Nanobody variants against a cyanobacterial restriction endonuclease subunit R

The target is restriction endonuclease subunit R from Cyanophyceae, possibly a single domain of it. The site combines a proline-rich loop near the N-terminus, the end of an internal helix, and the C-terminal helix with its tail.

Target sequence: MPYSKFTLSRAVDDFQLTLVEGERFLPDVPPINPTPLLKDTLKETLPWAIAVSSEKARSEGIINPVLLEVKRQLNGKISVFSGEEFNVQPEAELTGYVDFLISRSPEQLFIKAPAVVLVEAKKEDLKPALGQCLAEMVAAQRFNQQKQQPVSAIYGTVTSGTVWRFLKLEGQFVTIDLRDYPLPPVEQILGFLIWMVQND

Starting nanobody (VHH): ELQLVESGGGLVQAGGSLTVSCAASGFTLSDYVMHWSRQAPGKERELVATIIPNGNTYYADTVKGRFTISRDNAKNTLYLQMNSLKPEDTAMYYCARYGSSKNPDFFWGQGTQVTVSG

Predicted complex (target, then binder):
């Protein structure tokens, strides 16, 4: 589980990253209304996930439904992977399982470049997971380079399902949004996720 | 190379109608969230309408019921049909896509001027 070994400071140091302070990177994108399917799903599963409150319950009841909605809104032209092994560079400890990964490819049988969004699920405290998420984003950046499908930015989020924090990796620069975003409502979260997937 | 080229703007009387269009090249328009935004002199740019790849549409409250966003996938062209125009609709109208490596937040066209006389 080498991704989980990364603290934020270790990820920054090991990969020679520069943390951009005081900058907000998410633009004022429109909130996106959920389809009836997501709306009805969350009506049932959101209260259940909050009550049970385990990381897995929040992943299954909130995070996964939201990510599948992104795929649905984009006509299935992207793919979402859950609990997938993502071994990019074992000698740099960029190996292990990721909670969720979004690829801009519709291929579902394996992770096909470009990988563009990494999602790390947590029960409550998001801060300890920033390093893991950032390491996974570095892995995605290197994966895309190895596959000759580079992208301008890799995005990430650490989330409990009800609170979302966003990251951007662009070259060697890391930006962490200074705000946490709530769910409910889901509309702004969908807006951000779709923008991150389509922002090339 | 990505390009967005707006056209169809002009002068129109209050209560009238006008359609502006946006020709896209370098990408498949229907695969992306597409927007119309507008900027009046001395004001900030305002999001007006959005269309999602699945076909769903969204509108600012100031234009809801009067404006319609649509696209023609065969022509790779985005449209904004504007009805019941008011003087406060006077603005430069821009179509936009979510960004590229050259324009990371939003990629905009050059705009087309719509002027509504009272």

All structures and binding outcomes here come from computation, not experiment. Numbering is sequential along each chain and follows no antibody scheme. Mutations are always in the nanobody, and each mutant is compared with the parent sequence, the best design up to that point.

At the start, CDR1 meets target Lys77 and Gln198, while CDR2 spans target Ile32, Asn33 and Gln73 to Asn75. CDR3 rests against target Pro27, Val29, Ile194 and Trp195.

Tyr32Asn lowers predicted affinity. The CDR1 tyrosine lies against target Gln198, and a small polar amide may replace that surface poorly. The mutant cannot be placed reliably on the target, so this explanation is tentative.

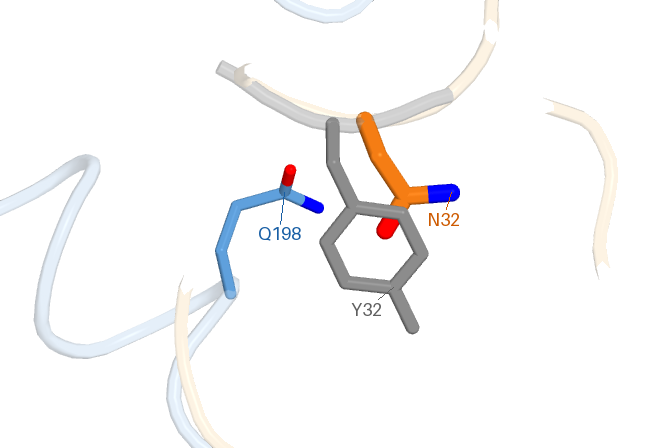
Tyr32Asn beside target Gln198, with the old side chain gray, the new one orange and target residues blue. Dashes in these pictures mark polar contacts in a single prediction; only those that persist from model to model count as bonds in the text.

Pro104Lys, in CDR3, has a large positive predicted effect and joins the parent sequence. The proline makes no steady contact, and the lysine only grazes target Asn199. Contacts do not explain the gain, which may come from freeing the backbone of proline's constraint.

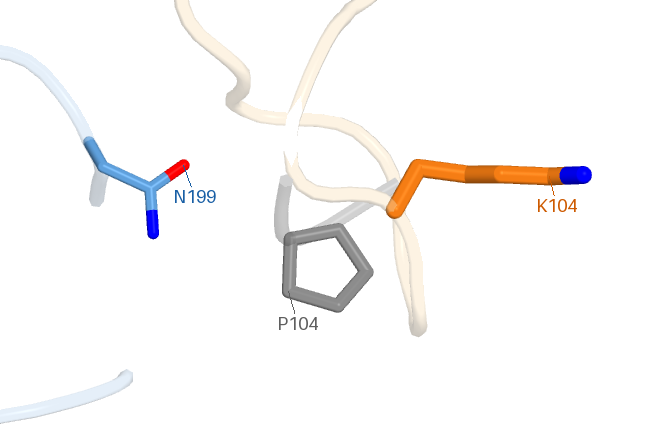
Pro104Lys beside target Asn199.

With Lys104Phe, the nanobody is predicted to bind far worse. The ring reaches target Phe25 and Lys168, and the interface rearranges. Binder Arg97 gains a salt bridge to target Asp200, but binder His35 and Asp105 leave target Pro30 and Pro27. The aromatic group may draw the nanobody away from the proline-rich loop.

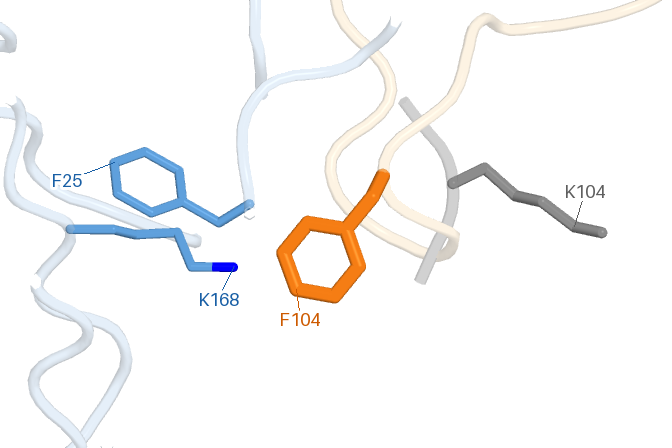
Lys104Phe with target Phe25 and Lys168, the old binder laid onto the new pose.

Asp31Lys + Tyr32Arg leaves predicted affinity about the same and is not kept. Position 31 loses its salt bridge to target Lys77 but retains its backbone hydrogen bond to target Gln198. Arg32 bonds to the backbone of that glutamine and pairs with target Asp200. Lost and gained interactions may roughly cancel.

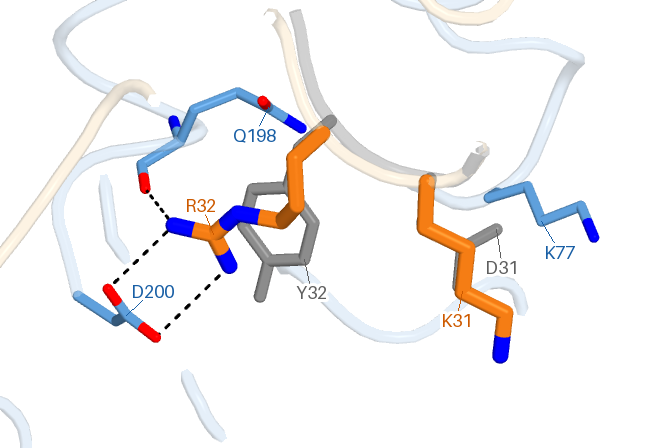
Asp31Lys + Tyr32Arg with target Lys77, Gln198 and Asp200.

The predicted effect of Pro53Tyr + Tyr58Ile is strongly negative. In the parent's CDR2, Pro53 sits against target Leu74 and makes a backbone hydrogen bond to target Asn75, while Tyr58 covers target Ile32 and Asn33. The mutant has no dependable modelled pose, and this pair alone cannot show which mutation is responsible.

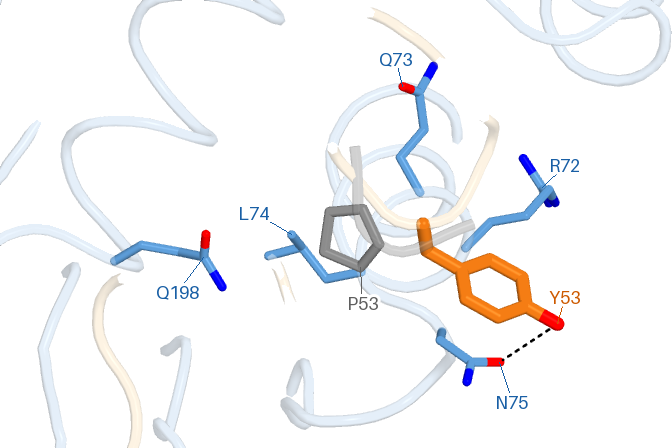
Pro53Tyr with target Arg72 to Asn75 and Gln198.

Predicted affinity is far lower for Gly99Gln. The CDR3 glycine hydrogen-bonds through its backbone to target Asn199, whereas glutamine only brushes that residue and target Trp195. Binder Asp105 also loses its backbone bond to the tryptophan. The loop may need glycine's small size or unusual backbone angles.

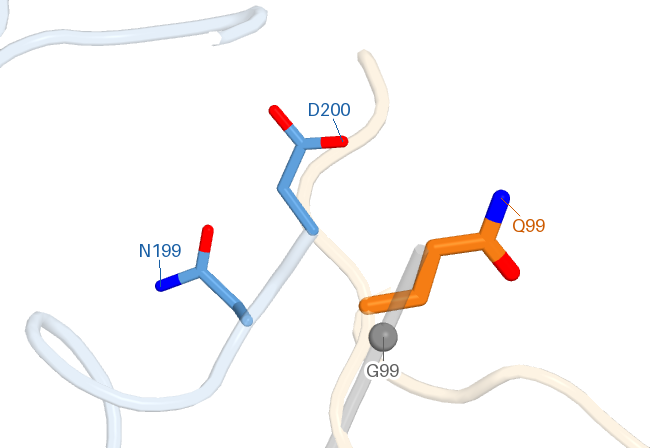
Gly99Gln near target Asn199 and Asp200.

Tyr58Phe + Gly99Phe is predicted to bind much worse. Lacking a hydroxyl, Phe58 makes no hydrogen bond to the backbone of target Asn33 and shifts to target Pro30. Phe99 exchanges the bond to target Asn199 for a glancing contact with target Asp28, and CDR3 loses several contacts with the C-terminal helix. The two effects cannot be separated.

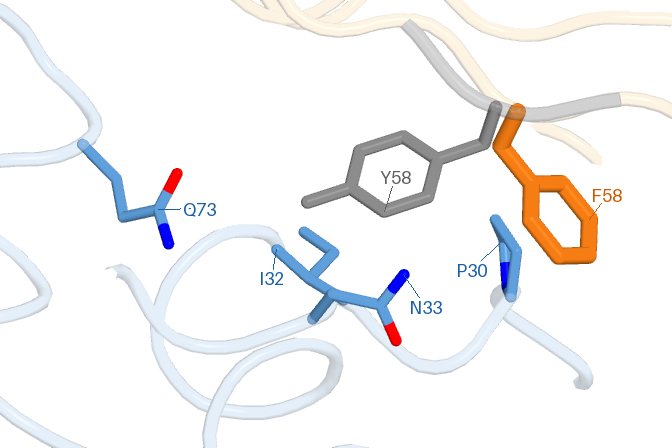
Tyr58Phe with target Pro30, Ile32, Asn33 and Gln73.

Tyr32Val makes little difference to predicted affinity, so the parent sequence stands. Valine leans on target Gln198 as tyrosine does. This contact apparently needs no aromatic ring, and a compact nonpolar side chain serves where asparagine does not.

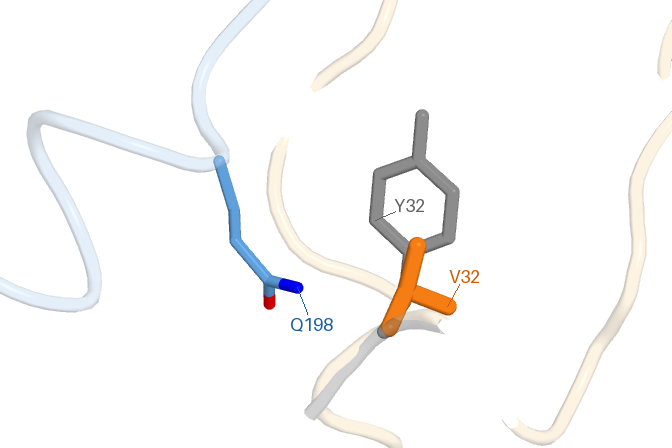
Tyr32Val beside target Gln198.

For Asn54Ser + Gly99Pro, predicted affinity is much lower. The parent's Asn54 packs against target Gln73 and hydrogen-bonds to it through both backbone and side chain. Serine has less reach, and proline would restrict the backbone that bonds to target Asn199. Either could matter, but the mutant's placement is too uncertain to tell.

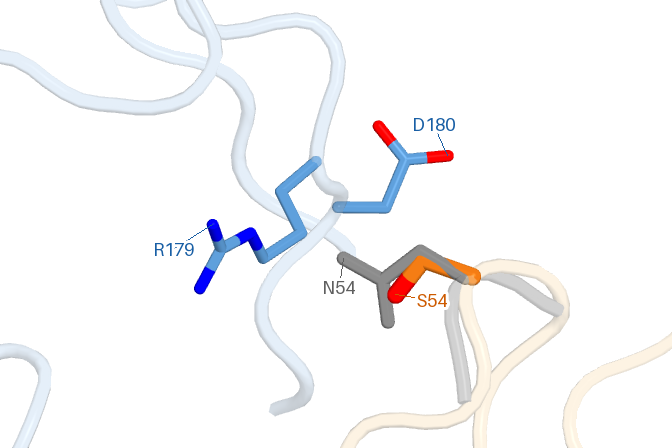
Asn54Ser with target Arg179 and Asp180, the old binder laid onto the new pose.

Ile52Leu + Tyr98Pro is predicted to bind better, and both mutations carry forward. Leu52 keeps the contacts with target Ile32 and Gln73. Pro98 stays against target Trp195 and Gln198 but gives up target Val29 and Ile194. CDR2 also resettles: Asn56 gains hydrogen bonds to target Asn33 and Gln73, Tyr58 moves to target Pro30, and Pro53 loses its bond to target Asn75. The benefit could come from this new fit or from a stiffer CDR3.

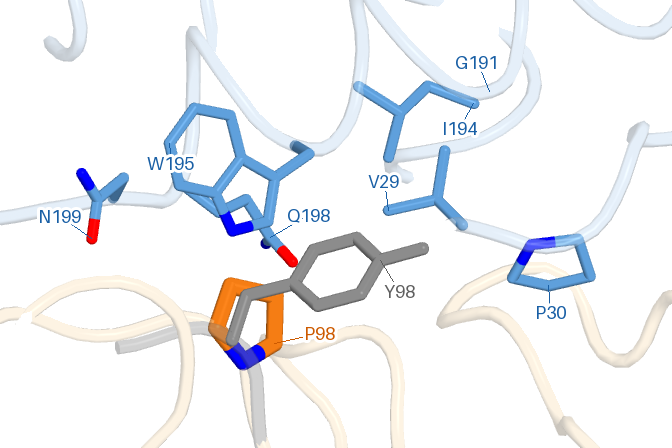
Tyr98Pro with target residues including Val29, Ile194, Trp195 and Gln198.

Pro53Ile has a large negative predicted effect. Proline rests on target Leu74, and with isoleucine no trustworthy pose emerges. Since both are nonpolar, proline's compact ring or its hold on the CDR2 backbone probably matters, which would also fit the earlier mutant containing Pro53Tyr.

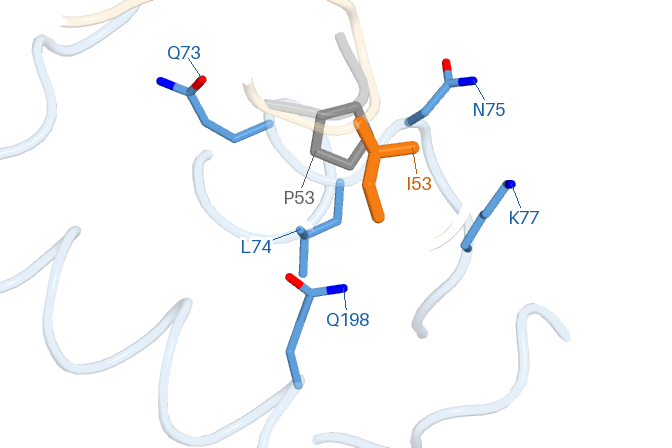
Pro53Ile with target Gln73 to Asn75, Lys77 and Gln198.

Tyr58Ile is predicted to be roughly neutral and is not adopted. Packing moves from target Pro30 and Pro31 to target Ile32, and binder Thr50 loses contact with target Pro30. In this parent sequence, the ring at position 58 seems dispensable.

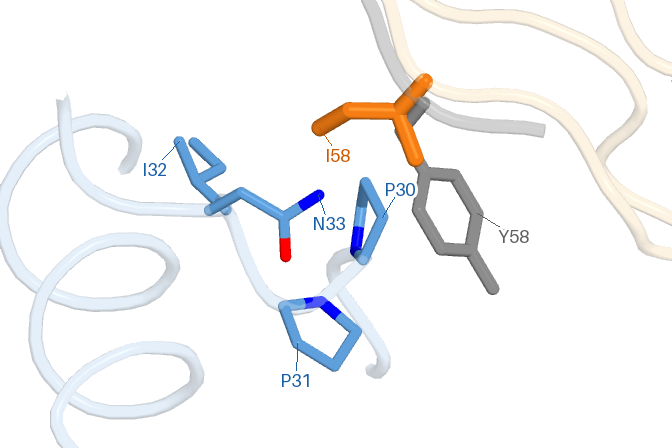
Tyr58Ile along target Pro30 to Asn33.

Arg97Trp + Gly99Arg gives far lower predicted affinity. Trp97 loses the arginine's faint contacts with target Gln198 and Asp200. Arg99 forms a salt bridge to that aspartate, but it lacks glycine's bond to target Asn199 and approaches the like charge of target Arg104. Binder Pro98 also leaves target Trp195. The result fits a need for glycine at 99, though Trp97 may contribute.

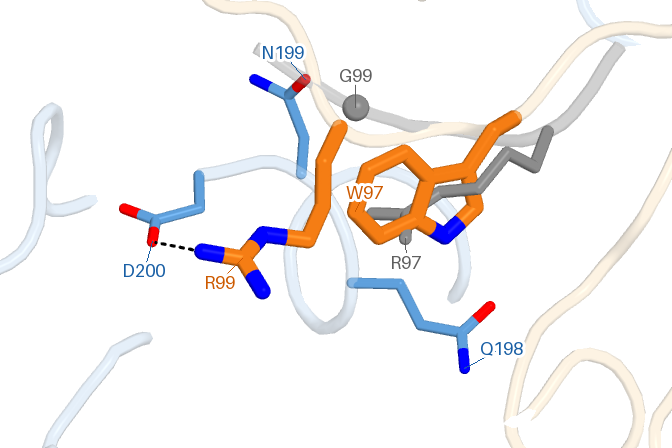
Arg97Trp + Gly99Arg with target Gln198, Asn199 and Asp200.

With Tyr32His + Lys104Ser, predicted affinity is essentially unchanged, and the parent sequence stays. His32 still lies against target Gln198, while Ser104 drops lysine's marginal contacts with target Trp195 and Asn199. This suggests that the earlier gain at 104 owes more to removing proline than to adding charge.

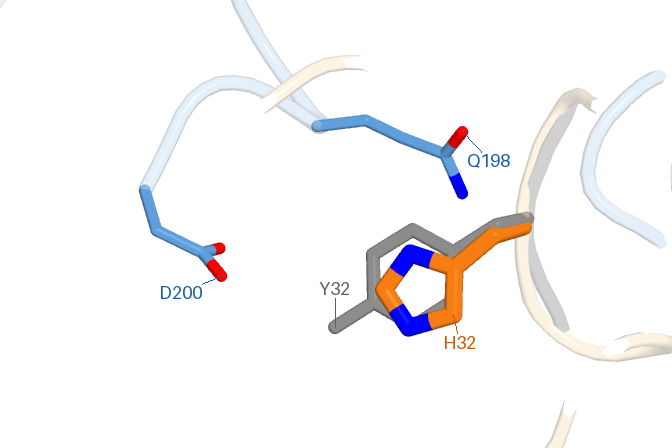
Tyr32His near target Gln198 and Asp200.

The predicted effect of Pro98Thr + Ser100Gly is negative. Thr98 keeps the contact with target Trp195 but not with target Gln198. Position 100 stops packing against target Asp200 and takes over the backbone bond to target Asn199 from binder Gly99. Both mutations could loosen CDR3, and neither is tested alone.

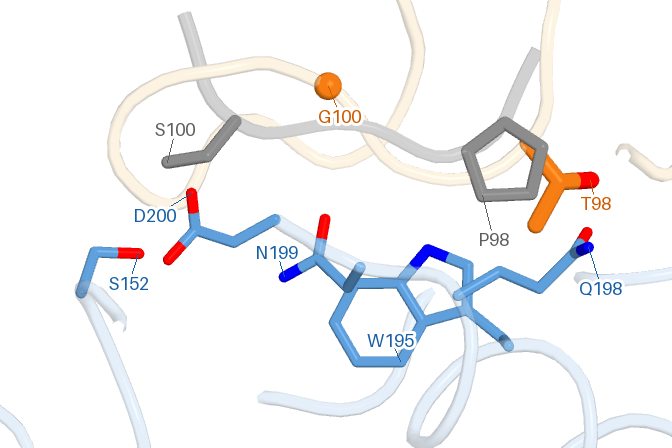
Pro98Thr + Ser100Gly with target Ser152, Trp195 and Gln198 to Asp200.

Leu52Ala + Tyr58Thr gives higher predicted affinity and becomes the parent sequence. Ala52 retains target Gln73 but releases target Ile32, which binder Thr50 now contacts. Thr58 leaves the target's prolines to lie against target Asn33 and bond to its backbone. Binder Asn54 trades one hydrogen bond to target Gln73 for one to the backbone of target Arg72. The smaller pair may let CDR2 sit closer, outweighing the loss of binder Gly99's bond to target Asn199.

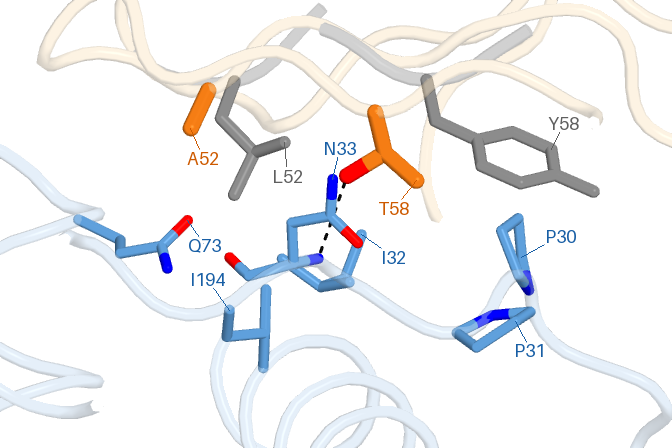
Leu52Ala + Tyr58Thr with target Pro30 to Asn33, Gln73 and Ile194.

This last mutant is the best design overall. It differs from the start by Ile52Ala + Tyr58Thr + Tyr98Pro + Pro104Lys and is predicted to bind far better, with a confidently modelled interface.

Final sequence: ELQLVESGGGLVQAGGSLTVSCAASGFTLSDYVMHWSRQAPGKERELVATIAPNGNTTYADTVKGRFTISRDNAKNTLYLQMNSLKPEDTAMYYCARPGSSKNKDFFWGQGTQVTVSG

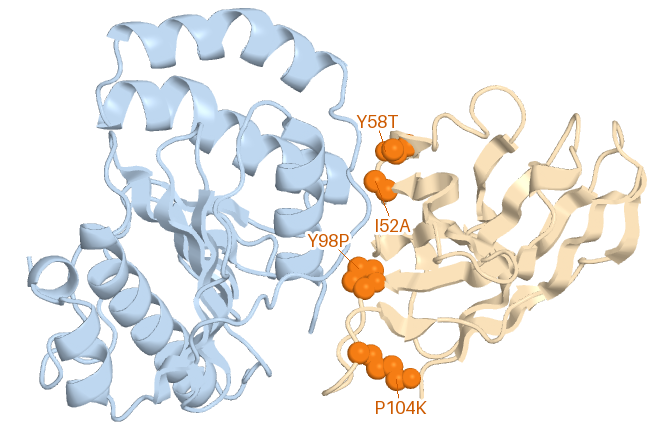
The final complex, with the target pale blue, the nanobody pale orange and side chains that differ from the start as orange spheres.

The predictions favor a binder that covers all three parts of the site. Along the proline-rich loop, binder His35, Leu47, Thr50 and Phe106 supply packing surface around target Pro30, while Asn56 and Thr58 offer short polar groups to the backbone of target Asn33. At the internal helix, the favored CDR2 has proline at 53 against target Leu74 and asparagines at 54 and 56 around target Gln73. Small residues at 52 and 58 are favored as a pair.

At the target's C-terminal end, the backbones of binder Asp31 and Val33 bond to target Gln198, and that of binder Asp105 bonds to target Trp195. Position 32 accepts tyrosine, valine or histidine against the glutamine, and the best design adds proline at 98 there. Binder Asp31 and Arg97 complement the charges of target Lys77 and Asp200, although an added salt bridge does not reliably raise predicted affinity.

Loop shape appears to count as much as direct contact. The predictions favor keeping Pro53 and Gly99, even though their hydrogen bonds prove dispensable. They disfavor asparagine at 32, proline or phenylalanine at 104, and threonine at 98 combined with glycine at 100.